Target, reactive intermediate/imine deaminase: MEFITATEAPAAIGPYSHAVVRNGLAYCSGALPLDPASMALVDGIEGQSEQVIKNMTAVLEAAGSSLNKVVKTTIFLSDMGDFPVVNRVYAAAFGEHKPARSTVQVAALPLGALIEIECIAEVE

Starting binder, a 68-residue minibinder: SEHLSEEDREKVRLYARILRNNGEKKGREGALAFIEYARMNGQDEILRHVAELLREIDPDLYRELYEN

The predicted pose of the binder on its target:
Amino acid sequence: MEFITATEAPAAIGPYSHAVVRNGLAYCSGALPLDPASMALVDGIEGQSEQVIKNMTAVLEAAGSSLNKVVKTTIFLSDMGDFPVVNRVYAAAFGEHKPARSTVQVAALPLGALIEIECIAEVE
Amino acid sequence: SEHLSEEDREKVRLYARILRNNGEKKGREGALAFIEYARMNGQDEILRHVAELLREIDPDLYRELYEN
Repeated sequence: MEFITATEAPAAIGPYSHAVVRNGLAYCSGALPLDPASMALVDGIEGQSEQVIKNMTAVLEAAGSSLNKVVKTTIFLSDMGDFPVVNRVYAAAFGEHKPARSTVQVAALPLGALIEIECIAEVE
Repeated sequence: SEHLSEEDREKVRLYARILRNNGEKKGREGALAFIEYARMNGQDEILRHVAELLREIDPDLYRELYEN
């Protein structure tokens, strides 16, 4: 079992790893839309969606994976009304790769984030 | 600070920088949101030392977060 720290993703604040690799799979922590340098939320749902995917990509690469190896995503939204914007950004990032996906609205996200995405991916 | 490992001292410095960045970009509310997030993640001892460091290096932010 390998515990992953991704230096290009926002620092982990708490008792968790960016990802854990086991049996050829990376189990990635939910990515928040924090700028990795400042650790501040980026503005707006479109920017946050883009930043979450950047942060998730950094974690995947540190784990020896990539977006095109993702098998499952779970999208957490503070407002389901944001889904059309999120879906456009998500579709652009994944291109023709179509992971299994869940999307749910939650009561709150850490730091007042509008979106969080977690994933599971294959590791070579 | 006199009872902290070097790893914990690095965390104290990092969190102080994060509070200053969030204060600048998001105002008092943004800095307080980070404190609550870190507290919820079990970082109370580190946060206590962060407050001590801020009092020394950024007294205006310290007063904004801890005295108002």

All structures here are computer models of target and binder together, and every outcome is a prediction from them, not a measurement.

## Trial 1

Tyr15→Phe and Ile18→Leu alter the binder's first helix, where Tyr15 rests against target Ile13 and Ile18 against target Met39. Predicted affinity falls.

The binder shifts: Phe15 has no stable contact, while Leu18 lies on target Ser38 and Met39. New contacts appear elsewhere, but binder Arg17 and Asn22 lose their hydrogen bonds to the target backbone, which may outweigh the gains.

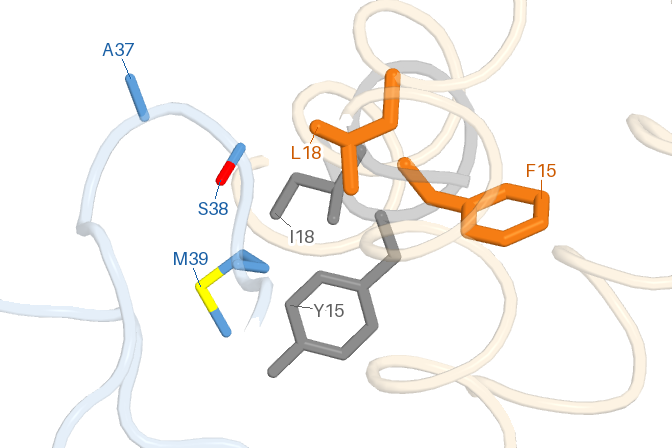
Ile18→Leu and Tyr15→Phe near target Ala37, Ser38 and Met39, with the old binder laid onto the new pose, old side chains gray, new ones orange and target residues blue. Only one of the repeated predictions is pictured each time, with dashes for its possible hydrogen bonds; the text follows the consensus of the predictions, so the two can differ.

## Trial 2

Leu14→Asn replaces a first-helix residue that grazes target Ala11, and Phe34→Tyr a second-helix ring lying on target Ile13. The pair scores below the starting design.

Asn14 makes no lasting contact, while Tyr34 reaches target Ile13, Met39 and Leu111. Binder Tyr37 and Asn41 lose hydrogen bonds to target Tyr16 and Ile13. One possible cost is placing a polar hydroxyl among hydrophobic side chains.

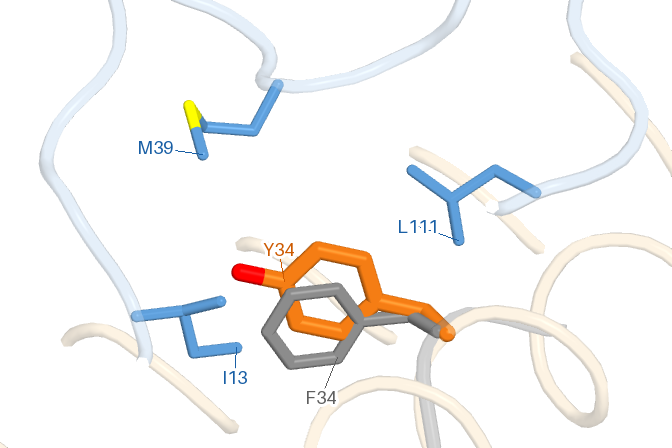
Phe34→Tyr with target Ile13, Met39 and Leu111.

## Trial 3

The mutations are Lys26→Trp and Met40→Phe. Lys26, in the first helix, touches target Leu41, hydrogen-bonds to its backbone and forms a salt bridge with target Asp43. Met40, in the second, has no stable target contact. Together they are predicted to be strongly deleterious.

No reliable binding pose emerges, so the contacts cannot explain the loss or assign it to either mutation.

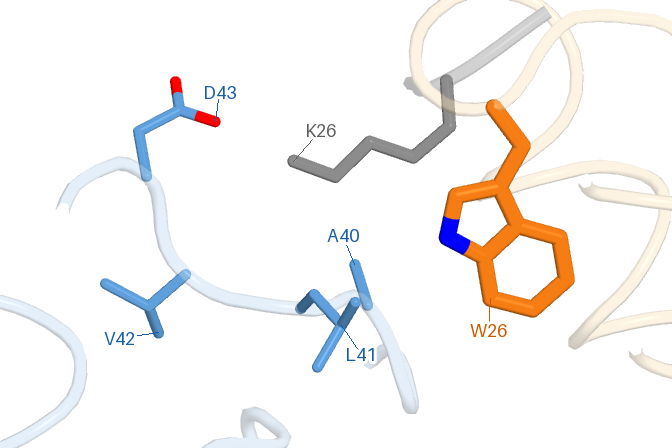
Lys26→Trp beside target residues Ala40 through Asp43.

## Trial 4

Ala33→Arg, Ala38→Phe and Arg39→Glu all sit in the second helix. The alanines just brush target Leu111 and Ile13, respectively, and Arg39 makes no consistent contact. Predicted affinity rises, and this design becomes the current lead.

Arg33 hydrogen-bonds to the backbone of target Leu111, Phe38 covers Ile13, and Glu39 stays out of contact. Binder Phe34 moves from Ile13 onto target Leu34, Met39 and Leu111. Fuller hydrophobic coverage probably contributes, and the gain comes even though binder Tyr37 and Asn41 each give up a hydrogen bond.

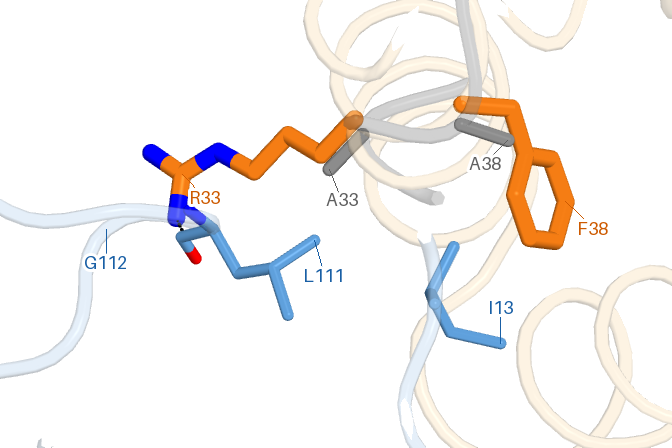
Ala33→Arg and Ala38→Phe with target Ile13, Leu111 and Gly112.

## Trial 5

This trial combines Ile18→Tyr, Asn21→Thr and Asn41→Trp. In the current lead, Ile18 contacts target Met39, Asn21 hydrogen-bonds to the backbone of target Ser38, and Asn41, in the second helix, lies on target Ile13 and Gly14. The combination scores far below the current lead.

Tyr18 adds contact with Ser38, and Trp41 spreads over target Ile13 through Tyr16. However, Thr21 touches Ser38 without the hydrogen bond, and binder Phe34 leaves target Leu34. The extra surface apparently does not make up for a poorer fit.

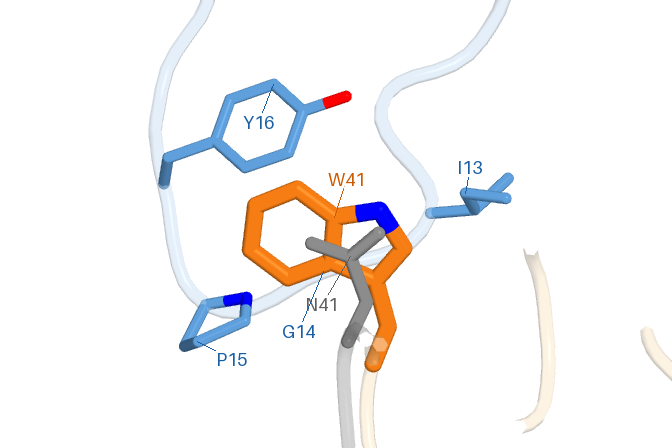
Asn41→Trp against the target loop from Ile13 to Tyr16.

## Trial 6

Asn22→Gln and Asn41→Gln each lengthen an amide side chain by one carbon. Asn22, in the first helix, hydrogen-bonds to the backbone of target Met39 and touches Ala40, while Asn41 contacts target Ile13 and Gly14. Predicted affinity falls sharply.

Gln22 bonds to the backbone at Ser38 and Met39 but leaves Ala40, and Gln41 keeps the same neighbors. Binder Lys26 loses its hydrogen bond to target Leu41, and Phe34 its contact with target Leu34. Side-chain length may matter here as much as chemistry.

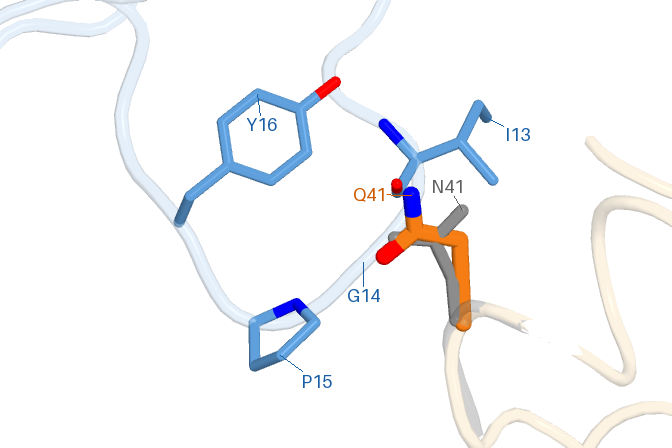
Asn41→Gln alongside target Ile13, Gly14, Pro15 and Tyr16.

## Trial 7

Met40→Phe in the second helix and Leu53→Tyr in the third replace residues with no stable target contact. The pair is predicted to be beneficial and joins the current lead.

Neither new ring engages the target, so the interface offers no explanation. Better packing within the binder is one possibility.

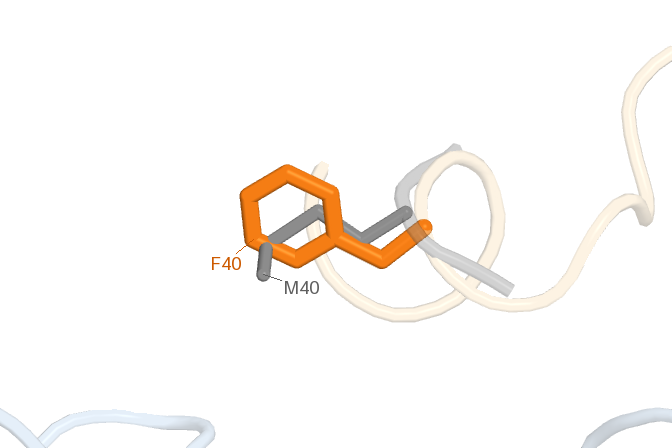
Met40→Phe, with no target residue close enough to be drawn.

## Trial 8

Asn22→Leu, Arg33→Lys and Gln43→Glu involve all three helices. Asn22 bonds to the target's Met39 backbone, Arg33 both touches and hydrogen-bonds to target Leu111, and Gln43 skims target Ile13 and Gly14. The set is predicted to be very harmful.

The model finds no convincing placement. Leucine's side chain cannot hydrogen-bond, which makes position 22 a suspect, though the other mutations may share the blame.

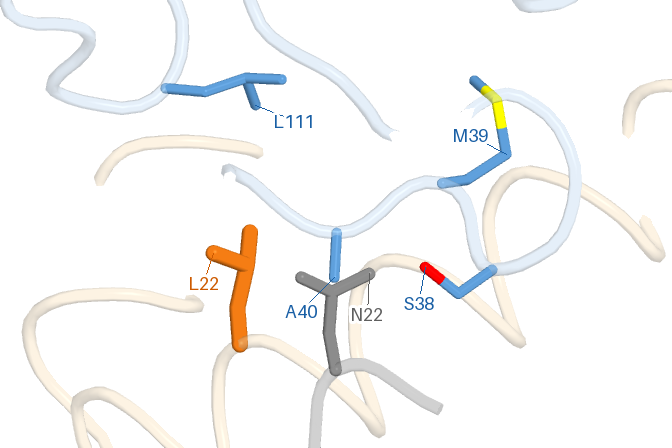
Asn22→Leu with target Ser38, Met39, Ala40 and Leu111.

## Trial 9

Gly23→Ala and Lys26→Trp both lie in the first helix. Gly23 has no regular target contact, while Lys26 holds target Leu41 and pairs with target Asp43. This variant scores above the current lead and replaces it.

Trp26 trades the salt bridge for packing against Asp43, keeping both the contact and the backbone hydrogen bond with Leu41. Binder Lys25 leaves target Ser38 and also bonds to the Leu41 backbone. Tryptophan offers a broad face plus a hydrogen-bond donor, and Ala23, still out of contact, may stabilize the helix. Both mutations from trial 3 are now in the current lead, so their effect seems to depend on the surrounding sequence.

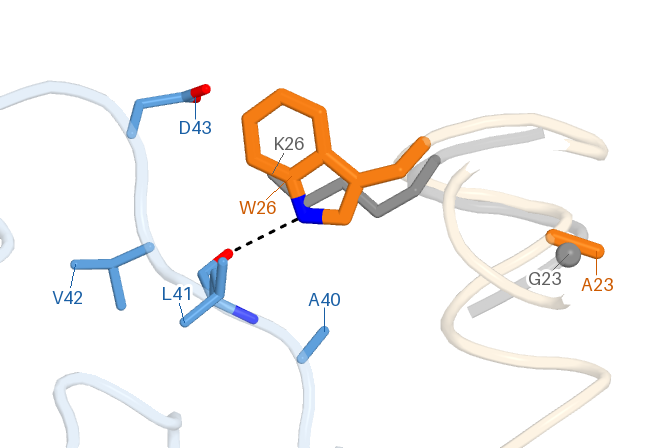
Lys26→Trp and Gly23→Ala near target Ala40, Leu41, Val42 and Asp43.

## Trial 10

Arg17→Gln in the first helix accompanies Asp44→Ser and Glu52→Ala in the third. None of the three has a stable target contact in the current lead. Predicted affinity falls steeply.

No dependable pose remains, and direct contacts do not account for that. These charged residues may support the binder's own fold.

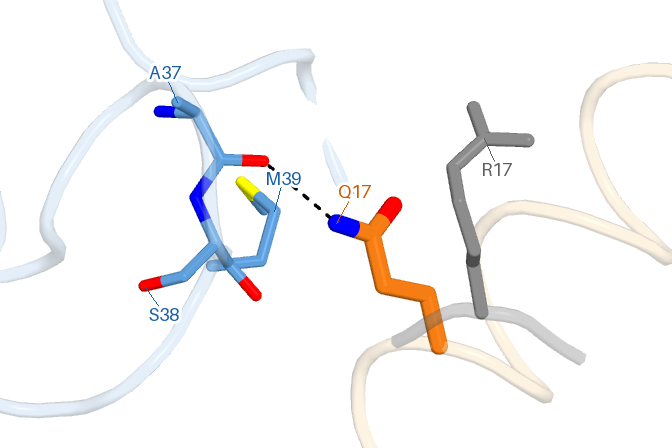
Arg17→Gln near target Ala37, Ser38 and Met39.

## Trial 11

Phe34→Ser replaces the ring that spans target Leu34, Met39 and Leu111, and Gln43→Met a residue lightly touching target Ile13 and Gly14. The pair is predicted to be highly deleterious.

The binder's placement becomes uncertain. Serine is small and polar, so it probably leaves the hydrophobic patch uncovered, although Met43 is not tested separately.

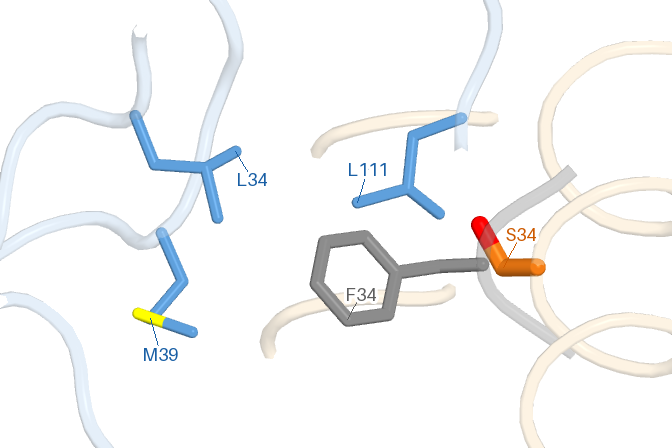
Phe34→Ser with target Leu34, Met39 and Leu111.

## Trial 12

Asn22→Leu is paired with Trp26→Lys, which restores the starting residue. Asn22 and Trp26 hydrogen-bond to the target backbone at Met39 and Leu41, respectively. The variant scores far below the current lead.

It has no trustworthy pose. Since lysine served at position 26 in earlier leads, losing the amide at 22 is the likelier cause.

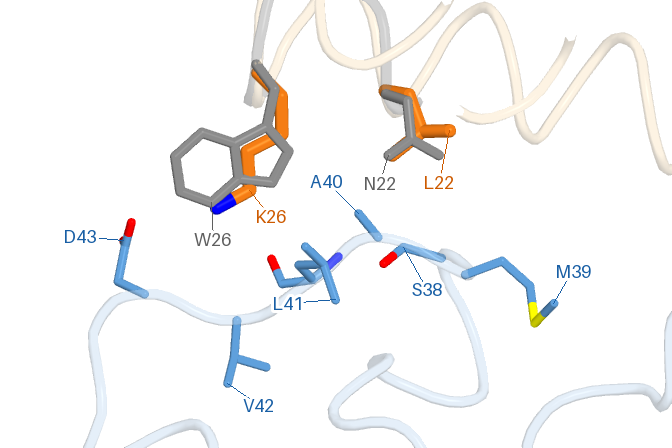
Trp26→Lys and Asn22→Leu, laid onto the earlier design's pose, beside target Ser38 through Asp43.

## Trial 13

Asn22→Ile and Arg33→Met change the binder's contacts with target Met39 and Ala40 and with target Leu111, respectively. A large fall in affinity is predicted.

The model cannot settle on a complex. Isoleucine, like leucine, has no polar group to offer the Met39 backbone, and methionine's lack of charge may add to the cost.

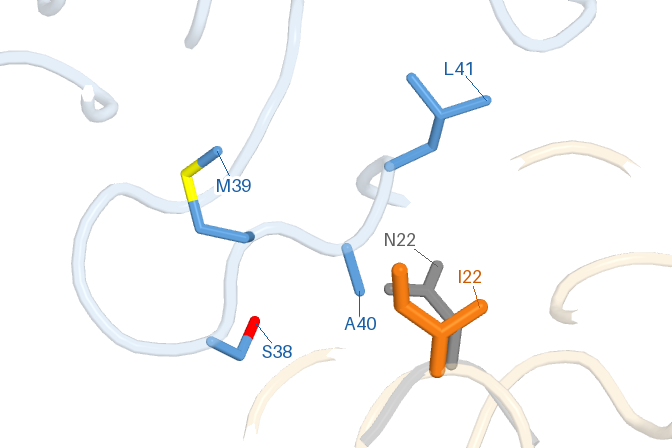
Asn22→Ile, laid onto the earlier design's pose, with target Ser38 through Leu41.

## Trial 14

Asn21→Ala and Asn22→Leu replace neighboring amides that hydrogen-bond to the target backbone at Ser38 and Met39. The mutations are predicted to be severely harmful.

No well-defined pose is found. Exposed loop backbone needs polar partners, and nonpolar side chains would likely shield it from water without supplying any.

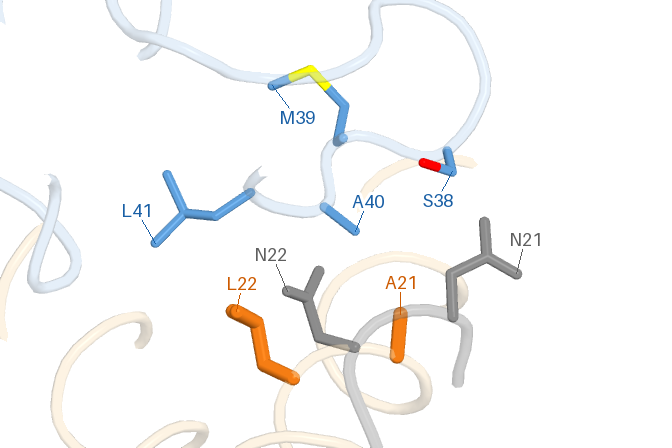
Asn22→Leu and Asn21→Ala near target Ser38, Met39, Ala40 and Leu41.

## Trial 15

Tyr15→Glu and Asn41→Ile alter two residues that touch target Ile13. In the current lead, Asn41 also contacts Gly14 and has regained its hydrogen bond to the Ile13 backbone. Predicted affinity falls a long way.

The model gives no credible arrangement. Glutamate would put charge beside a hydrophobic side chain and isoleucine would remove a backbone partner, so either could be responsible.

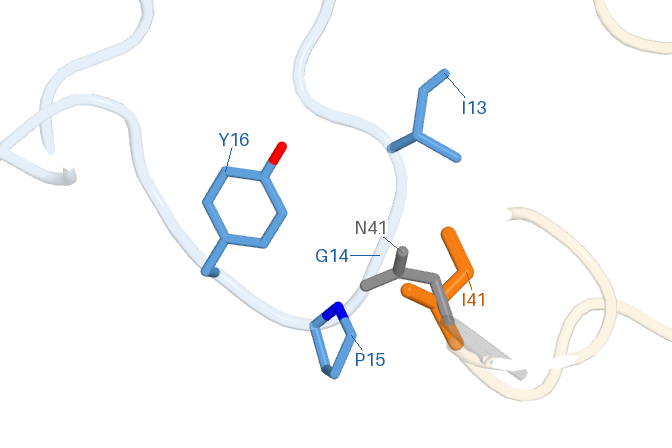
Asn41→Ile, laid onto the earlier design's pose, with target Ile13 through Tyr16.

## Trial 16

Phe34→Met comes with Asn41→Trp. Phe34 bridges target Leu34, Met39 and Leu111, while Asn41 sits on target Ile13 and Gly14. This design scores below the current lead.

Met34 retains only Leu111, suggesting that a flexible chain covers the patch less well than a ring. Trp41 again extends to target Pro15 and Tyr16, but lacks the hydrogen bond to Ile13. As in trial 5, its wider reach brings no net predicted gain.

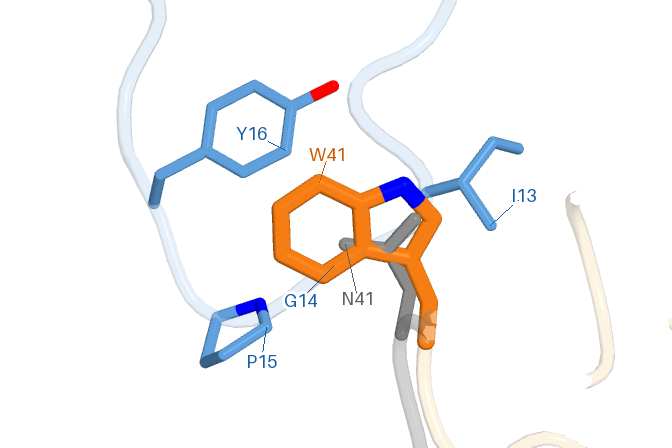
Asn41→Trp over target Ile13, Gly14, Pro15 and Tyr16.

## Trial 17

The mutations are Asn21→Thr and Trp26→Leu. Asn21 hydrogen-bonds to the target's Ser38 backbone, and Trp26 bonds to target Leu41 while lying against it and Asp43. The pair is predicted to be deleterious.

Thr21 merely touches Ser38, and Leu26 hardly reaches target Ala40 and Leu41. Binder Lys25 swaps its hydrogen bond to Leu41 for contact with Ser38. The shorter or less well-placed side chains probably loosen the hold on this loop's backbone.

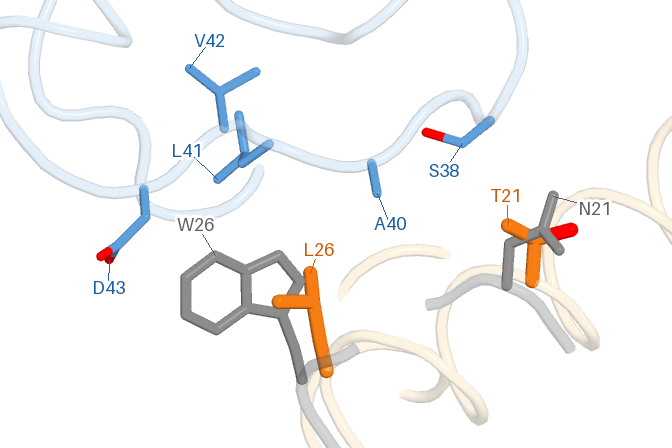
Trp26→Leu and Asn21→Thr with target Ser38 and Ala40 through Asp43.

## Trial 18

Ile18→Phe replaces a contact with target Met39, and Tyr37→Asp a second-helix ring nestled among target Ile13, Leu32, Pro110 and Leu111. The result scores far below the current lead.

No pose can be assigned with confidence. A short, charged aspartate is an unlikely fit for that hydrophobic site, and the bulk of Phe18 may also interfere.

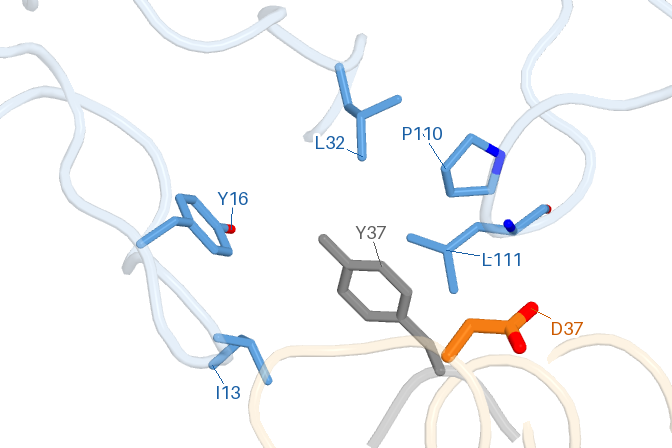
Tyr37→Asp, laid onto the earlier design's pose, with target Ile13, Tyr16, Leu32, Pro110 and Leu111.

## Trial 19

Lys25→Phe and Arg33→Trp exchange positive side chains for aromatic ones. Lys25 hydrogen-bonds to the backbone of target Leu41, and Arg33 lies along target Leu111. Predicted affinity falls heavily.

The modelled complex is too uncertain to read. Phenylalanine cannot supply the hydrogen bond, and rigid rings may fit poorly where flexible chains sat.

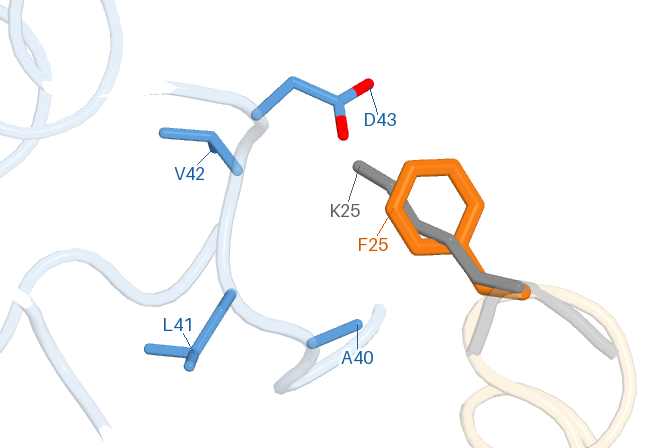
Lys25→Phe, laid onto the earlier design's pose, beside target Ala40 through Asp43.

## The final design

The best design is the lead from trial 9: SEHLSEEDREKVRLYARILRNNAEKWGREGALRFIEYFEFNGQDEILRHVAEYLREIDPDLYRELYEN

It carries Gly23→Ala, Lys26→Trp, Ala33→Arg, Ala38→Phe, Arg39→Glu, Met40→Phe and Leu53→Tyr. Its predicted affinity is far above that of the starting binder, and its interface is modelled with confidence.

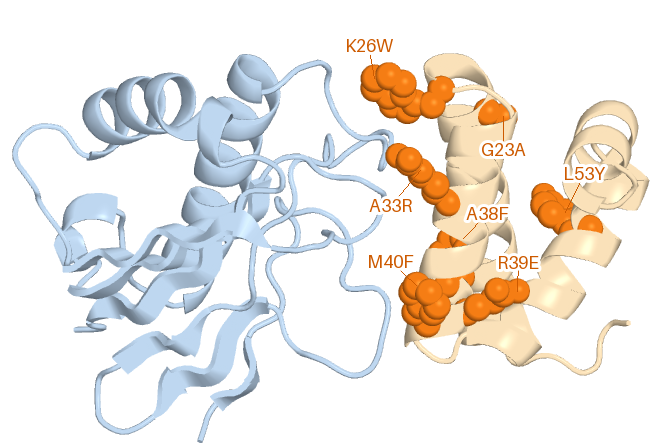
The whole final complex, with the target pale blue, the binder pale orange and side chains that differ from the start as orange spheres.

## What the target wants

The predictions favor hydrogen bonds to the target's loop backbone, combined with aromatic cover for its hydrophobic side chains. Because mutations always came in groups, each preference is an inference.

On the first helix, the favored residues are Asn21 and Asn22, bonding to target Ser38 and Met39, and Lys25 and Trp26, bonding to target Leu41. Every variant that replaces Asn22, even with glutamine, scores far lower. The salt bridge to target Asp43 appears dispensable when tryptophan packs there. Tyr15 and Ile18 supply hydrophobic contact with target Ile13 and Met39.

On the second helix, the models favor Phe34 across target Leu34, Met39 and Leu111, Tyr37 among target Ile13, Leu32, Pro110 and Leu111, and Phe38 on Ile13. They also prefer a long, flexible Arg33 along Leu111 and a compact, polar Asn41 at the Ile13 backbone.

The predictions argue against nonpolar replacements for the backbone-bonding residues, small polar or charged side chains at binder positions 34 and 37, and extra bulk at 18 or 41. They also favor care with residues that never touch the target, since changing only those moves predicted affinity in both directions.